The target is putative germin-like protein 2-1, from Spermatophyta.

Target sequence: MASTWFFLLALLAVSISNAFASDPSQLQDFCVADKMSQVLVNGFACKDPAAITVEDFFFSGLHMAGNTSNRQGSAVTGVNVAQISGLNTLGISLARVDYAPYGLNPPHIHPRATEILTILEGSLYVGFVTSNPENKLFTKVLNKGDVFVFPQGLIHFQFNYGTKDVIALAALSSQNPGVITIANAVFGSKPFISDDILAKAFQVEKKIVDRIQAQF

Starting minibinder sequence: GVLDFDALSEEEFAEEMLIYFLAVGSGKNDPESLAQGRAFRKALLRLARRAHPELDAELRELES

The predicted pose of the binder on its target:
Amino acid sequence: MASTWFFLLALLAVSISNAFASDPSQLQDFCVADKMSQVLVNGFACKDPAAITVEDFFFSGLHMAGNTSNRQGSAVTGVNVAQISGLNTLGISLARVDYAPYGLNPPHIHPRATEILTILEGSLYVGFVTSNPENKLFTKVLNKGDVFVFPQGLIHFQFNYGTKDVIALAALSSQNPGVITIANAVFGSKPFISDDILAKAFQVEKKIVDRIQAQF
Amino acid sequence: GVLDFDALSEEEFAEEMLIYFLAVGSGKNDPESLAQGRAFRKALLRLARRAHPELDAELRELES
């Protein structure tokens, strides 16, 4: 009883100590990404302070439209730690999204970020789906100056059903949010997920799965 | 060629719409794929307008 108590308290103390040794909080004003460092960390090693300039915190060109001449009719211009090394450890990024008439940003996830989006020009149909068991669809038509939130990890989409170009600006709660386009992951993985598995999972014939996978 | 969605039966239309919807982000950008993407998106718009007349009315009001 008493020796078991001390053992459990010792395990708890060691566990607490390990958690505190890895402080998740920002511990300095910045850590500009050293993209040439060979040090393997989550994110980037910090650049030598003597080499840091104002340019490490700067990006220009987000006023320029992305190229929407593609199958989906939409384009994302990301501004994350790859474009601004000074974002390293700061937990945010921006993206501009352009939607041609009838342009679609197909169902996708940001695995590491919540997204907040505002409309700069035009009107945009948006939605997201909640997790199991509810699987609830939330949708809205956003007009210029409206703001909408896509919670982290939830499947979401946007569609321009109008006849004019739409421009959106988004902020994301990660220096590197990631993107998983649902259909590309499910049907376009390398190597392909077995068409037997997908046919069973989606309750469709294998020949339909084969046709879908052939697009990838 | 570019698939003509207007020439399809209802069952064919549903099947083809599913396939092209899932593949729209596949990254194929050759001229035929781009033309097919435009045809698909026009077909998708017609479906969306029929399924959600409130969206169509809201868009028309904004455009006026």

All structures and outcomes described here are predicted by computation, and none has been checked in an experiment.

## Variant 1: A23F+K28W

The starting design is the first reference. Its A23, in helix 1, rests against target Q215 and F216, while K28, in the following loop, hydrogen-bonds to the backbone of target A214 and Q215. A23F+K28W is far inferior by the score and is dropped.

The variant cannot be placed reliably on the target, so its contacts are unknown. The aromatic rings may crowd this site, but neither mutation can be blamed individually.

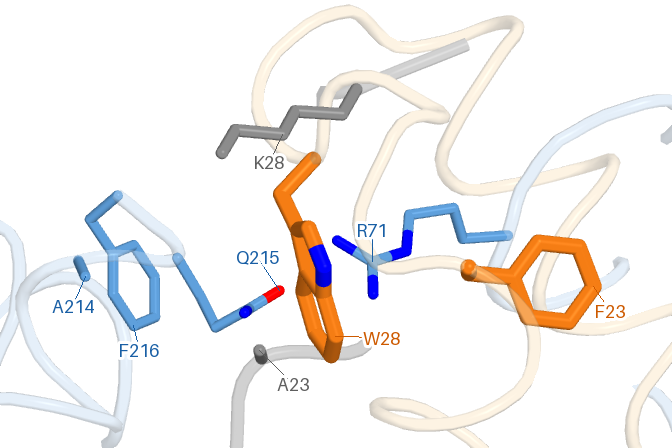
A23F+K28W laid onto the reference pose near target R71, A214, Q215 and F216, with old side chains gray, new ones orange and target residues blue. Only one of the repeated predictions is pictured each time, with dashes for its possible hydrogen bonds; the description keeps to bonds found in a majority of the models.

## Variant 2: H52D

Binder H52, in the loop before helix 3, only grazes target Y125. H52D brings a large predicted gain and becomes the reference.

The aspartate hydrogen-bonds to Y125, and binder L62 replaces L55 against target Y161. A carboxylate is a good acceptor for a tyrosine hydroxyl, so the likely benefit is that a marginal contact becomes a specific polar one.

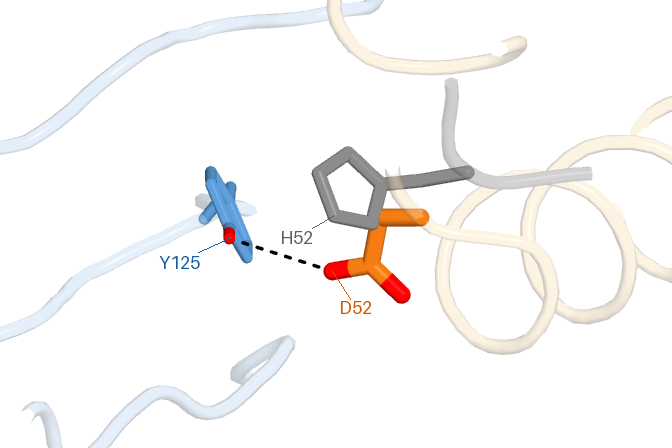
H52D beside target Y125.

## Variant 3: L34I

In binder helix 2, L34 lies against target loop residues S69 and N70. L34I is superior by the score and is carried forward.

Isoleucine touches the same two residues, while binder S33 loses contact with target R71. The differently branched side chain may fit the loop better, but the contacts do not explain the gain.

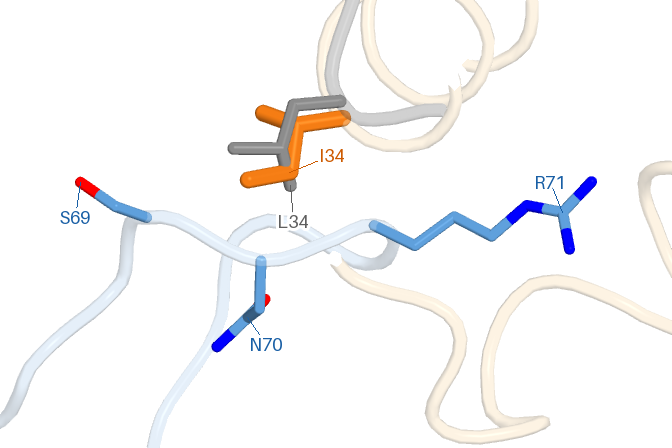
L34I with target S69, N70 and R71.

## Variant 4: R41D

From helix 2, binder R41 hydrogen-bonds to the backbone of target R71, Q72, P101 and Y102. With R41D the predicted loss is large, and the reference keeps arginine.

Aspartate merely brushes Y102, and binder K42 and L45 lose their contacts with target Y102 and F159, respectively. Backbone carbonyls need hydrogen-bond donors, so a short, negatively charged acceptor probably lacks both the reach and the chemistry for this site.

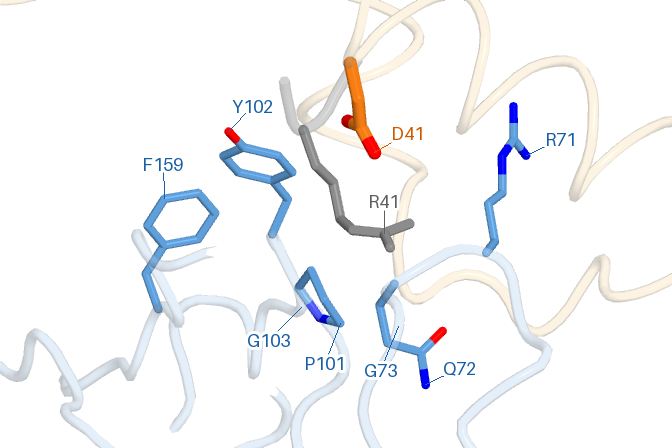
R41D among target R71, Q72, G73, P101, Y102, G103 and F159.

## Variant 5: A23Q

In the current reference, binder A23 touches target Q215. A23Q leaves the score essentially unchanged and is not adopted.

Glutamine keeps that contact, reaches target I212 and hydrogen-bonds to the backbone of target R211. However, binder K28 loses its bond to target A214, which may offset these additions. The position evidently has room for a longer, flexible side chain.

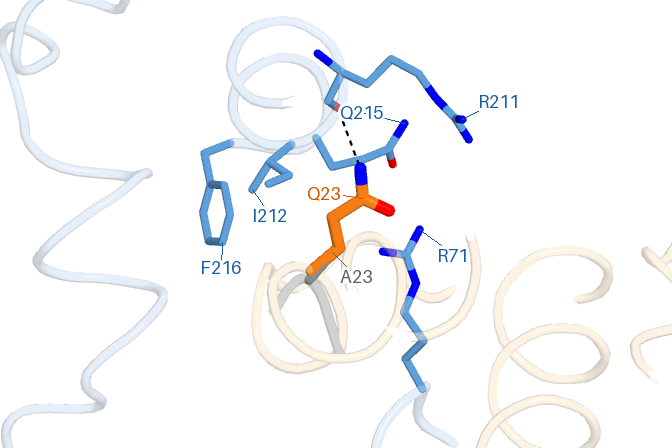
A23Q with target R71, R211, I212, Q215 and F216.

## Variant 6: K28R

Binder K28 lies along target Q215 and donates a hydrogen bond to the backbone of target A214. K28R scores about level with the reference, so lysine stays.

Arginine bonds to the backbone of both residues, but it also presses close to the positively charged target R71. Repulsion between like charges may cancel the benefit of the added bonding.

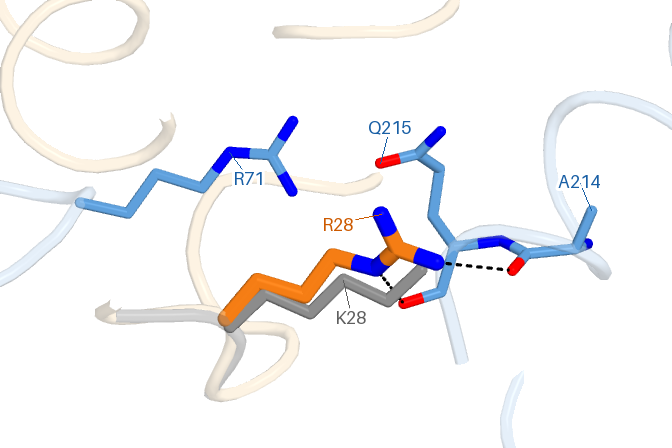
K28R near target R71, A214 and Q215.

## Variant 7: G37S+R41P

Both positions are in binder helix 2, where G37 scarcely reaches target R71 and R41 bonds to the target backbone around Q72 and Y102. G37S+R41P produces a large predicted loss and is set aside.

The serine hydrogen-bonds to R71, but binder S26 stops doing so. Proline touches target Y102 and F159 without replacing any of arginine's hydrogen bonds, and it can distort a helix. It is the likelier cause, although the pair does not separate the two effects.

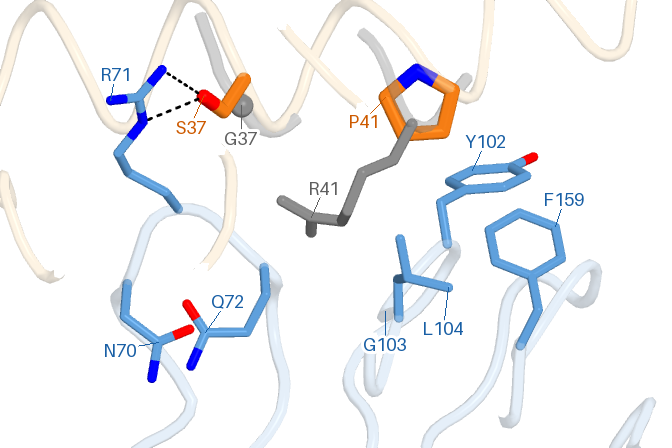
G37S+R41P with target N70, R71, Q72, Y102, G103, L104 and F159.

## Variant 8: S9D+L59Y

Binder S9 is a loop residue with no consistent target contact, and L59, in helix 3, leans on target Y161. By the score, S9D+L59Y is superior, and both mutations enter the reference.

D9 likewise finds no steady partner. Y59 keeps the Y161 contact, binder L55 regains its own, and binder K28 adds a bond to the backbone of target Q215. Packing between the two tyrosine rings is a plausible reason, but this variant alone cannot assign the credit.

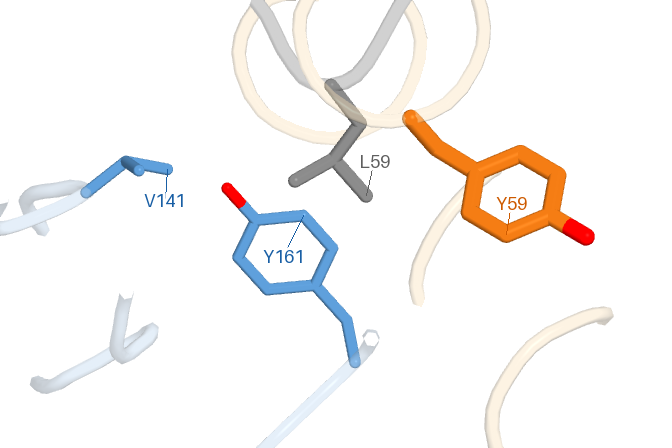
L59Y with target V141 and Y161.

## Variant 9: F40V+L45F

On binder helix 2, F40 lightly touches target L104, and L45 sits among target Y102, F159 and Y161. The result of F40V+L45F is a predicted loss, so neither mutation is kept.

V40 has no lasting target contact, while F45 meets the same aromatic residues as leucine. Contacts shift elsewhere, with binder F21 losing target P107 and binder V24 losing target R71. Either change in size could have nudged the binder into a poorer fit.

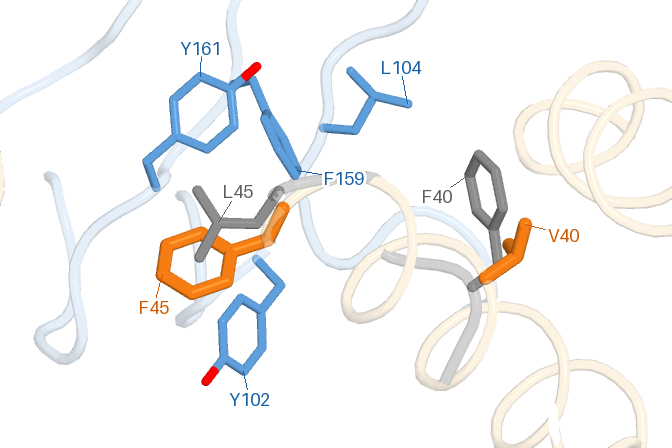
F40V+L45F with target Y102, L104, F159 and Y161.

## Variant 10: Y59L

Binder Y59 rests on target Y161, and Y59L restores the starting residue while leaving D9 in place. This variant is inferior by the score, so tyrosine remains.

Leucine still touches Y161, but binder L55 no longer does. The reversion isolates position 59 and shows that tyrosine contributes to the gain in variant 8, perhaps because its broad ring supports the neighboring packing.

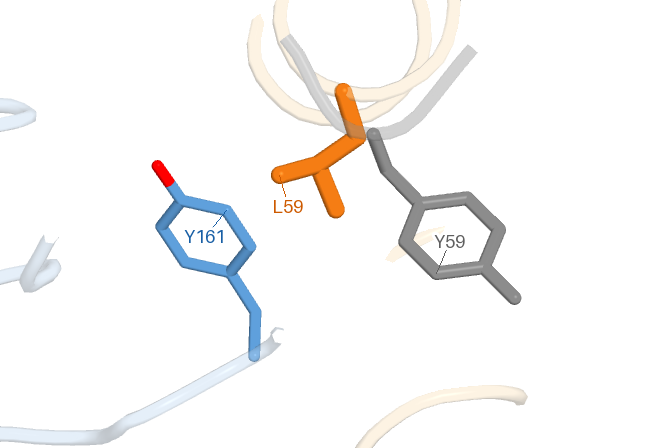
Y59L beside target Y161.

## Variant 11: K28R

Binder K28 now bonds to the backbone of both target A214 and Q215. In this updated background, K28R gives no appreciable predicted change and is again left out.

Arginine trades those backbone bonds for a different hydrogen bond to Q215 and once more approaches the like charge of target R71. The two long, basic side chains appear roughly interchangeable here.

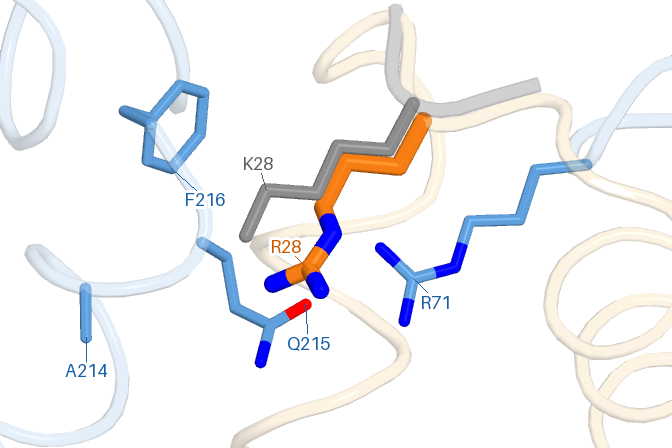
K28R with target R71, A214, Q215 and F216.

## Variant 12: Y59E

Y59E puts an acidic side chain in place of the binder ring that contacts target Y161. A predicted loss follows, and the reference stands.

Glutamate makes no stable contact with the target, and binder F21 loses target L104. Together with the leucine result, this suggests that Y161 is better served by an aromatic neighbor than by an aliphatic or acidic one.

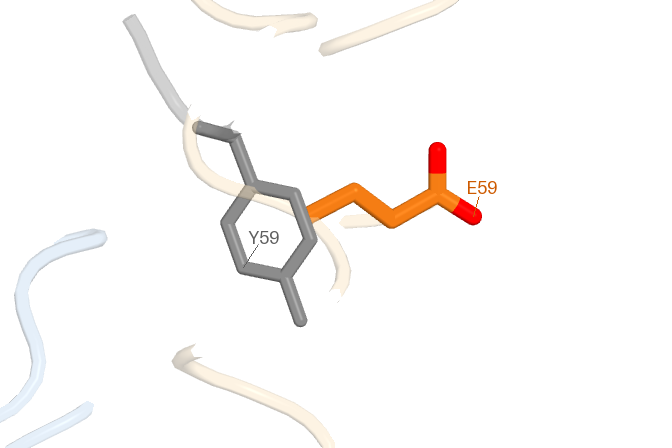
Y59E, with the reference binder laid onto the variant's pose and no target residue near enough to draw.

## Variant 13: K42E

Binder K42, in helix 2, lies against target Y102. Reversing its charge with K42E is inferior by the score, so lysine is retained.

Glutamate also touches Y102, and the contacts offer no explanation. One possibility is that a positive side chain suits the electron-rich ring better than a negative one.

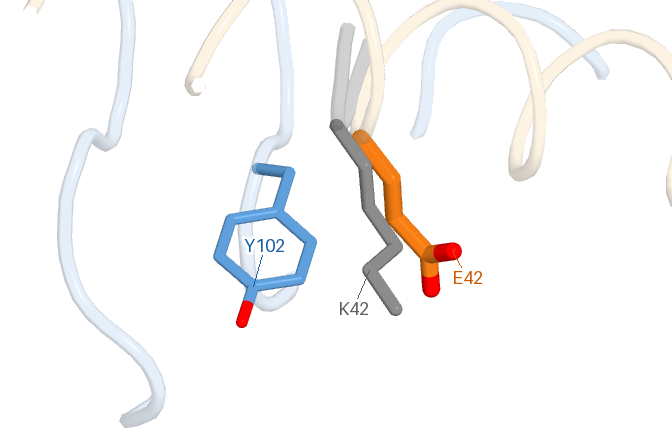
K42E beside target Y102.

## Variant 14: R41Q

R41Q places a neutral amide where the binder's arginine bonds to the backbone of target R71, Q72, P101 and Y102. It registers a predicted loss and is not carried forward.

Glutamine preserves the bonds to Q72 and Y102 but gives up those to R71 and P101. The loss is milder than with aspartate, consistent with a shorter donor doing part of arginine's job.

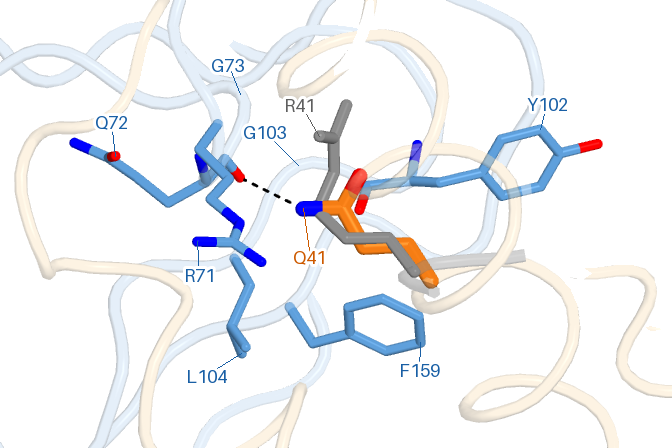
R41Q among target R71, Q72, G73, Y102, G103, L104 and F159.

## Variant 15: L55W

In binder helix 3, L55 contacts target Y125 and Y161. L55W is inferior to the reference by the score, and leucine stays.

Tryptophan keeps both partners and adds target V141, while binder Y59 gains contacts with target S123 and V141. In exchange, binder E58 loses V141 and binder L62 loses Y161. The bulky ring probably reseats the helix, so the new contacts come at the expense of existing ones.

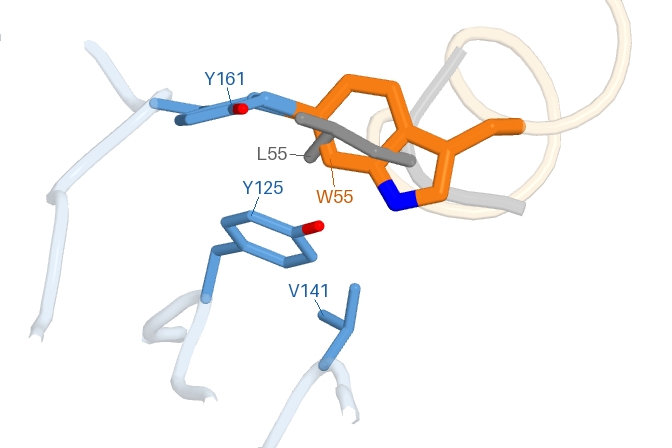
L55W with target Y125, V141 and Y161.

## Variant 16: Y20H

Binder Y20, in helix 1, makes only glancing contact with target R71. Y20H yields a predicted gain and joins the reference.

Histidine hydrogen-bonds to R71, while binder S26 gives up its own bond to that residue. A neutral imidazole can accept a hydrogen bond from arginine, and it may be better placed to do so than the serine.

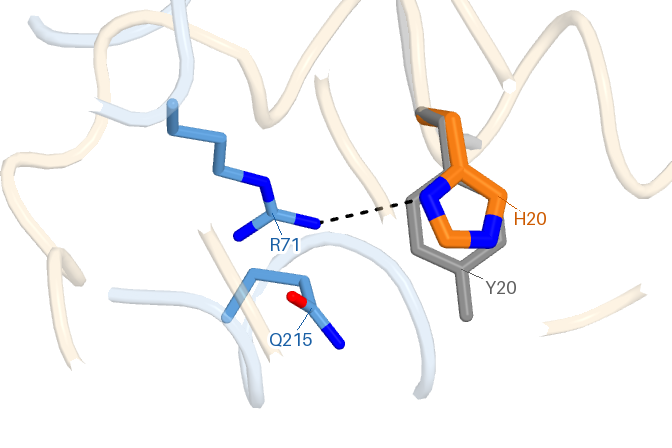
Y20H with target R71 and Q215.

## What the target wants from a binder

The best design overall is variant 16, which carries S9D+Y20H+L34I+H52D+L59Y and is far superior to the start by the score. Its interface is predicted with confidence.

Final sequence: GVLDFDALDEEEFAEEMLIHFLAVGSGKNDPESIAQGRAFRKALLRLARRADPELDAEYRELES

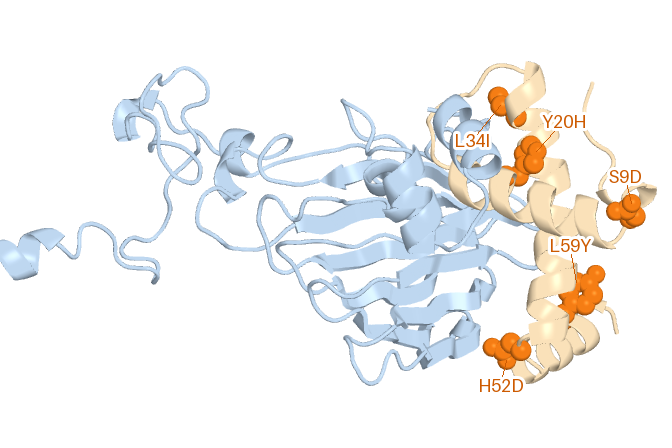
The final complex, with the target pale blue, the binder pale orange and the side chains that differ from the start as orange spheres.

The predictions most strongly favor two polar binder residues: arginine at 41, donating hydrogen bonds to the target backbone around Q72 and Y102, and aspartate at 52, which bonds to target Y125 and, in the final model, T139. They also favor histidine at 20 facing target R71, isoleucine at 34 against target S69 and N70, and tyrosine at 59 on target Y161. Lysine is preferred to glutamate at 42, and leucine to tryptophan at 55. Binder D9 has no demonstrated benefit of its own.

Several binder positions that are never varied also carry the modelled interface. E15 and E16 form salt bridges with target R211, while I19, F21, L22 and V24 cover a largely nonpolar target surface that includes L104, P106, P107, F187 and I212.

Binder position 23 tolerates alanine or glutamine, and 28 takes lysine or arginine. The predictions argue against shortening R41, against acidic residues at 41, 42 or 59, and against the combinations A23F+K28W, G37S+R41P and F40V+L45F.